Design review of a nanobody against a Balneolaceae PIN domain protein

The target is a PIN domain-containing protein from Balneolaceae.

Target sequence: MTFLDTNICLDLLAKRSPWHEDAEQLVAFHIKKSMKLGVSTISIPILTFLLKRYHKEIDTKNVLCNLIKFIGLLDVNRKMTEAAINSTWKDIEDCMQYECARYHNALMIITRNKQDFNQSEIPVMTSAEWVKEFCN

Starting nanobody, numbered sequentially along the chain: QVQLQESGGGLVQAGGSLRLSCAASGTTIDRYNLGWYRQAPGKERELVAGISVFGVPDYADSVKSRFTISRDNAKNTVYLQMNSLKPEDTAVYYCAARRLADLSIMYWGQGTQVTVSS

Modelled complex:
């Protein structure tokens, strides 16, 4: 399973240049090869807030409903949350995503900012790096 | 293989409205990015509006706020509502589809003529 940081989902949904094309190719390749994608439940309220800022005419609930048909929605529980709060990570949200990815046996984390996951024991790539490495 | 058929084109006066429809067959559209392109005589085909598999629309700057793309997966149909039409909107309008799982292949309709008179 490949775990997506919230910013990758936003690149995909809001068509953010220049990152959108690589994010879409990454998702397309996973679907084509029947490889699993995952995103944490904590990403949903963040995406809800950000998508409304990009386009007030977007039906945000429908968009997110369609997203989770292609990307697995992964639970974040109390234990993962407590681990993030007690961690040395600067950003609790990023650590919660990491704990979610680890608990659900992710093989890779995809993010726009690899430095935010510099303490990860799971391999970390950008969408561009993943596409370059695996989509040839 | 998806097949696309446009309808709703015609002659309209400037300031008027048209609604284009594109009916898909051969498969369901729920896994497709959909769009409308147009081509005026002597010009290259250009993107007018797209709507992703997630339901997020995007528009060319020249049609923003005047045109609205929508999709109805239950009817296997994509629409383009065109308001406040201008003579420069005159073109053949093409429906296009691209499966999310295979971004290298674009499927095209036959096109429908839209003519905007002054």
């Amino acid at each position: 399973m490949t775990f997506l940081d919230t910013n990758i989902c936003l690149d995909l949904l809001a068509k953010r240049s220049p990152w959108h094309e690589d994010a879409e190719q990454l998702v397309a390749f996973h679907i084509k090869k029947s490889m699993k994608l995952g995103v944490s439940t904590i990403s949903i309220p963040i995406l809800t807030f950000l998508l409304k800022r990009y386009h007030k005419e977007i039906d945000t609930k429908n968009v997110l409903c369609n997203l989770i048909k292609f990307i697995g929605l992964l639970d974040v529980n109390r234990k993962m949350t407590e681990a993030a709060i007690n961690s040395t990570w600067k950003d609790i949200e990023d650590c919660m995503q990491y704990e979610c990815a680890r608990y659900h046996n992710a093989l890779m984390i995809i993010t726009r900012n690899k430095q935010d996951f510099n303490q990860s024991e799971i391999p970390v790539m950008t969408s561009a790096e993943w596409v370059k490495e695996f989509c040839n | 293989q998806v097949q696309l058929q446009e309808s709703g084109g015609g002659l309209v006066q400037a300031g008027g409205s048209l609604r284009l429809s594109c009916a898909a067959s051969g498969t369901t559209i729920d896994r497709y990015n959909l769009g409308w392109y147009r081509q005026a005589p002597g010009k290259e085909r250009e993107l007018v509006a797209g709507i992703s598999v997630f339901g997020v629309p995007d528009y060319a700057d020249s049609v923003k706020s005047r045109f609205t793309i929508s999709r109805d997966n239950a009817k296997n149909t994509v629409y383009l509502q065109m308001n406040s039409l201008k003579p420069e909107d005159t073109a053949v309008y093409y429906c296009a589809a691209r499966r999310l799982a295979d971004l290298s292949i674009m499927y095209w309709g036959q096109g429908t003529q839209v003519t905007v008179s002054s």

All structures and binding effects here are model predictions, and experiments might show something different.

The first mutant is F54Y, in CDR2. The binder's Phe54 rests against target residues Leu12, Leu13, Asn66, Leu67 and Phe70, with a backbone hydrogen bond to Asn66. The change seems to hurt predicted binding. Tyr54 keeps these contacts, and the binder's Ala101 gains one with target Lys32, so the likely cost is placing a polar hydroxyl in a mostly hydrophobic pocket.

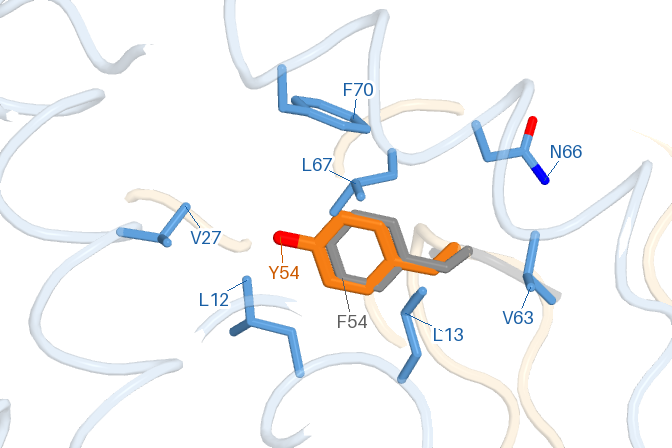
F54Y, with the old side chain gray, the new one orange, and target residues including Leu13, Leu67 and Phe70 blue. The close-ups each come from a single predicted structure, whose polar contacts are dashed; the description keeps to bonds found in a majority of the models.

F54I puts a branched aliphatic side chain in the same pocket of target leucines and Phe70. What happens to predicted binding is that it drops sharply. The mutant cannot be placed reliably on the target, so its contacts are unknown. Isoleucine may be too short to fill the ring's space.

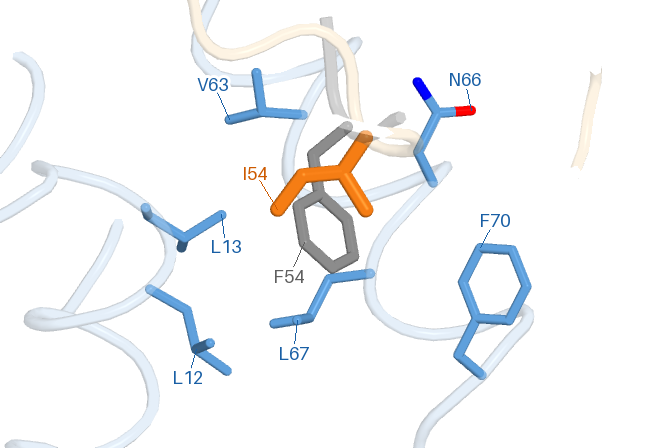
F54I beside target Leu12, Leu13, Leu67 and Phe70.

V56M lengthens a CDR2 residue that touches only target Val63. If this replacement is made, binding is expected to be better. Met56 keeps Val63 and also reaches target Leu13, Leu51, His55 and Ile58, probably because its flexible chain enters a largely nonpolar recess beyond valine's reach. This mutant becomes the baseline, the design on which further replacements are made and judged.

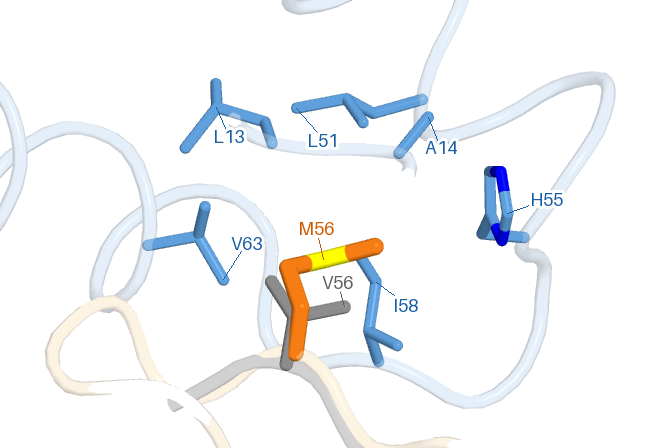
V56M among target Leu13, Leu51, His55, Ile58 and Val63.

R31S shortens a CDR1 arginine that lies against target Phe70. The change seems to do little to modelled binding. Ser31 only grazes Phe70, while the binder's Ala101 picks up target Ile31. Either the arginine contributes little or the new contact offsets its loss. The baseline keeps Arg31.

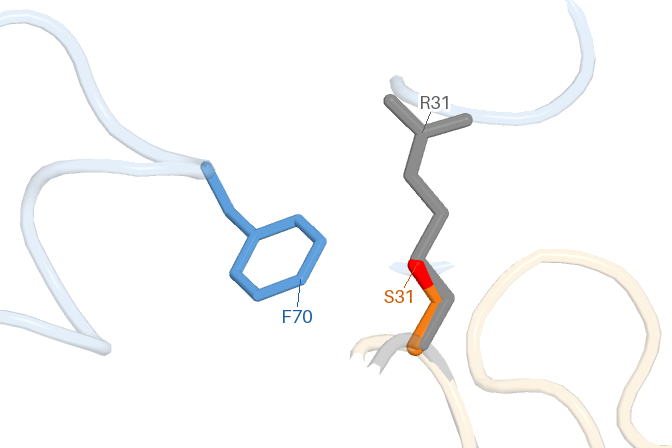
R31S next to target Phe70.

In CDR3, L103F replaces a leucine that sits along a target helix at Glu24, Gln25 and Ala28. With this replacement, computed binding falls a long way. Phe103 touches the same residues, so the contacts do not explain the loss. A rigid ring may fit this partly polar surface poorly.

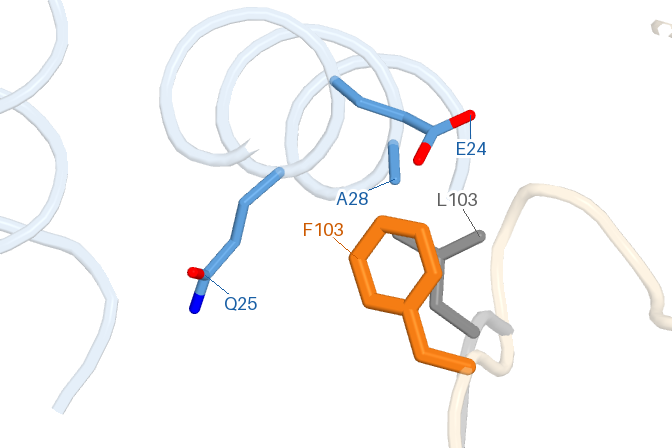
L103F against target Glu24, Gln25 and Ala28.

L103N swaps that leucine, beside target Glu24, Gln25 and Ala28, for a polar residue of similar size. If it is made, binding is predicted to be poorer. Asn103 makes no lasting target contact. The binder's Leu100 gains target Glu24, but its Arg31 and Asp58 lose their packing against target Phe70 and Lys15, respectively. Leucine's nonpolar bulk seems useful even among polar neighbours.

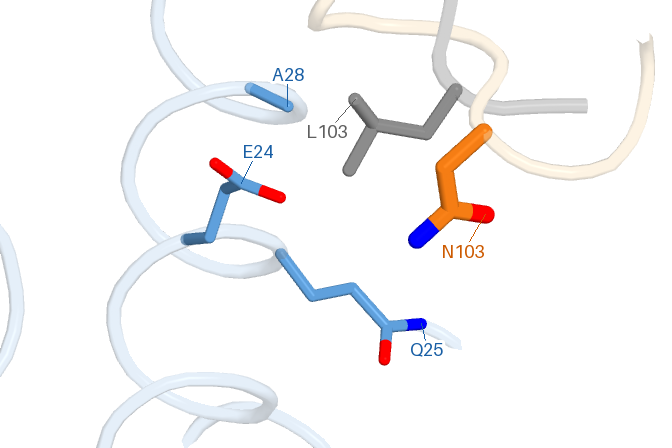
L103N with target Glu24, Gln25 and Ala28.

S52R puts a long, charged side chain in CDR2, where serine just brushes target Lys15. The change seems to hurt predicted binding badly. No dependable bound arrangement emerges, so crowding and repulsion from Lys15 are only possible explanations.

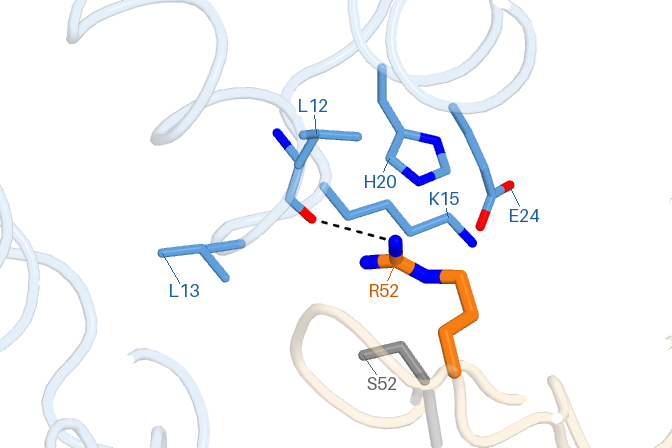
S52R near target Leu13, Lys15, His20 and Glu24.

L100I moves the branch point of a CDR3 side chain that contacts target Ile31 and Phe70. What happens to modelled binding is that it goes up. Ile100 keeps both partners, and the binder's Ala101 now meets Ile31 too, although its Asn33 loses a hydrogen bond to target Glu24. Isoleucine may seat the loop more snugly on this hydrophobic patch. The baseline now carries V56M and L100I.

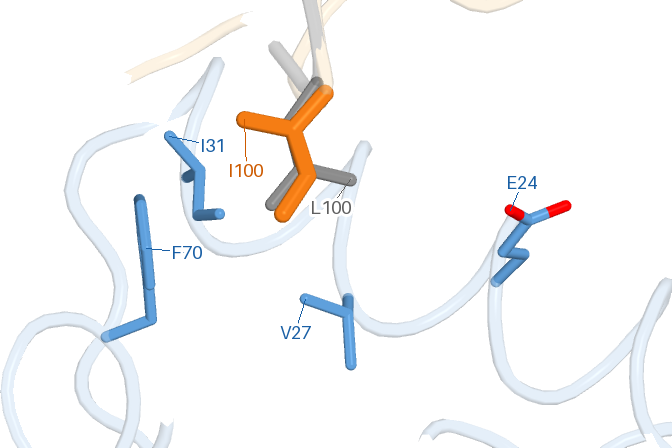
L100I beside target Glu24, Val27, Ile31 and Phe70.

F54W enlarges the binder's Phe54, which in this baseline touches target Leu13, Asn66, Leu67 and Phe70. If it is made, binding is expected to be poorer. Trp54 keeps those contacts and the backbone hydrogen bond, and adds target Leu12 and Val27, but the binder's Ile100 loses target Phe70. The larger ring may fit only by disturbing the packing next to it.

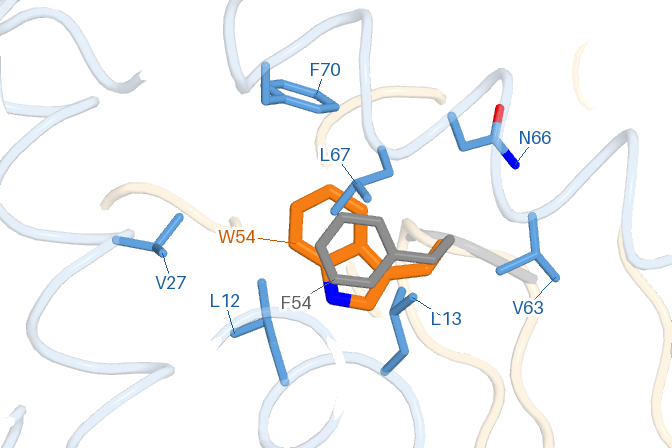
F54W among target Leu12, Leu13, Val27, Leu67 and Phe70.

L103Y brings a hydroxyl-bearing ring to where the binder's leucine meets target Glu24, Gln25 and Ala28. The change seems to weaken computed binding. Tyr103 retains Glu24 and Gln25 but loses Ala28, again suggesting that a ring settles on this helix less well than leucine.

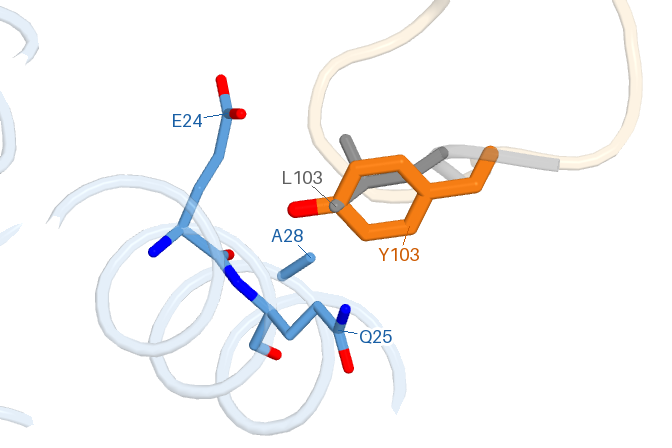
L103Y alongside target Glu24, Gln25 and Ala28.

F54H places a smaller, polar ring where the binder's phenylalanine contacts target Leu13, Asn66, Leu67 and Phe70. With this replacement, predicted binding goes down steeply. The mutant's position on the target is too uncertain to assign contacts. Burying histidine's nitrogens among nonpolar side chains is probably costly, and aromaticity alone appears insufficient.

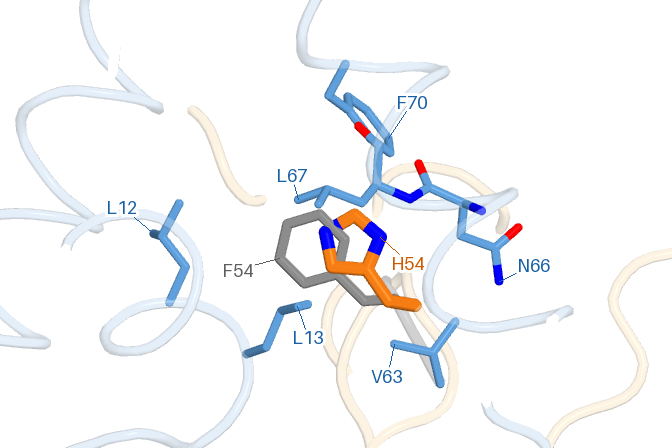
F54H laid onto the baseline's pose, with target Leu12, Leu13, Leu67 and Phe70.

L103M trades the binder's leucine, against target Glu24, Gln25 and Ala28, for an unbranched hydrophobic chain. If it is made, modelled binding is likely to be poorer. Met103 has the same partners, so the contacts give no reason. Together with the other mutants here, this suggests a preference for leucine's compact, branched, nonpolar shape.

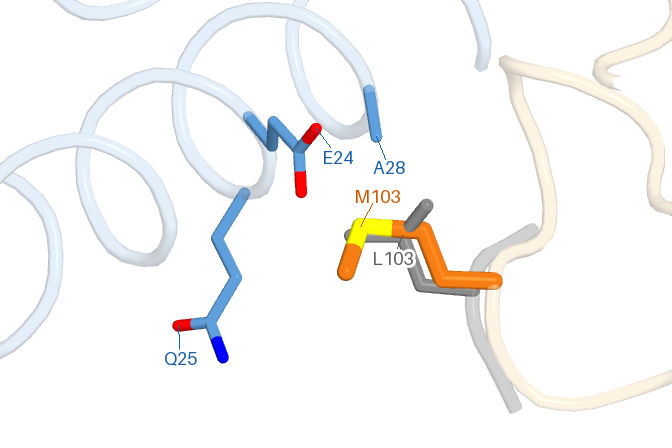
L103M facing target Glu24, Gln25 and Ala28.

M56I shortens the CDR2 methionine that reaches target Leu13, Leu51, His55, Ile58 and Val63. The change seems to hurt predicted binding. Ile56 loses Leu51 and keeps the rest. Like valine, it branches close to the backbone, which supports the idea that this site rewards length and flexibility.

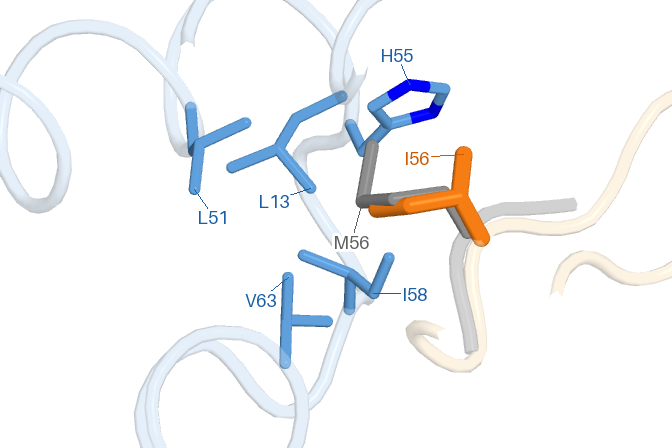
M56I among target Leu13, Leu51, His55, Ile58 and Val63.

R98H replaces a CDR3 arginine that makes only glancing contact with target Glu24. What happens to computed binding is that it goes down. His98 has no consistent contact with the target. Arginine may attract the glutamate without close packing, or it may support the shape of its own loop.

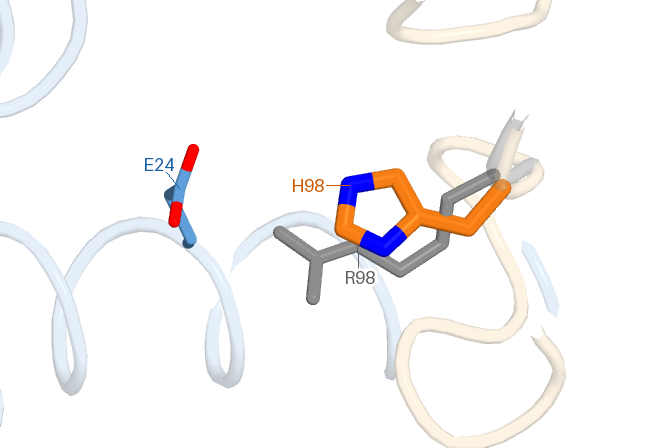
R98H near target Glu24.

G55Y adds a side chain to a CDR2 glycine that only skims target Val63 and Asn66. If it is made, binding is predicted to be better. Tyr55 lies against Asn66, while the binder's Phe54 loses its backbone hydrogen bond to that residue. The surface covered by the ring probably outweighs the lost bond, and the replacement joins the baseline.

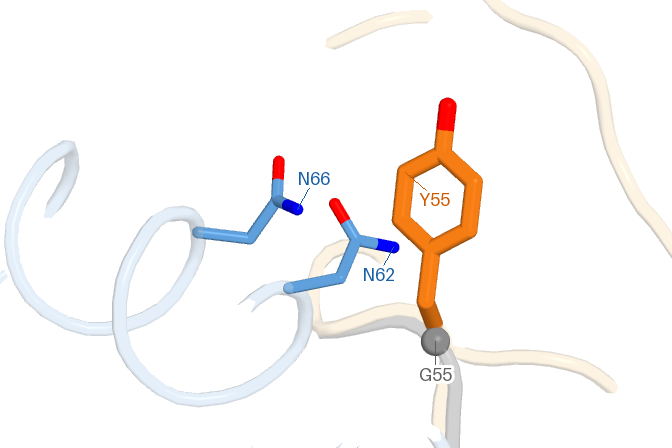
G55Y beside target Asn62 and Asn66.

The best design overall carries G55Y, V56M and L100I. It is predicted to bind far better than the starting nanobody, and its interface is modelled with confidence.

Final nanobody: QVQLQESGGGLVQAGGSLRLSCAASGTTIDRYNLGWYRQAPGKERELVAGISVFYMPDYADSVKSRFTISRDNAKNTVYLQMNSLKPEDTAVYYCAARRIADLSIMYWGQGTQVTVSS

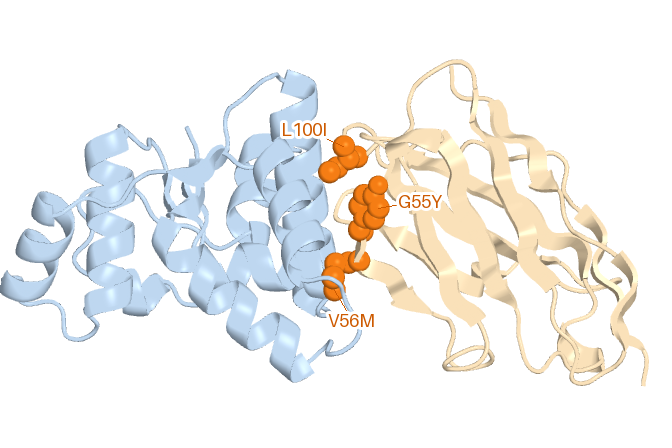
The final complex, with the target pale blue, the binder pale orange, and the side chains from G55Y, V56M and L100I as orange spheres.

The predictions favor a binder whose CDR2 fills the target's hydrophobic surface. Binder position 54 wants phenylalanine against target Leu13, Leu67 and Phe70: tyrosine and tryptophan fare worse, and isoleucine and histidine much worse. Beside it, tyrosine at 55 covers target Asn66, and a long, flexible methionine at 56 suits the recess around target Leu13, His55, Ile58 and Val63 better than valine or isoleucine does.

In CDR3, the predictions favor branched aliphatic residues of a particular shape: isoleucine at 100, against target Ile31 and Phe70, and leucine at 103, against target Glu24, Gln25 and Ala28. The final model also has a salt bridge from binder Asp58 to target Lys15 and a restored hydrogen bond from binder Asn33 to target Glu24, though neither binder residue is tested by replacement. Binder position 31 tolerates serine. The replacements to avoid for predicted binding include arginine at 52, histidine in place of Arg98, and an aromatic ring, asparagine or methionine at 103.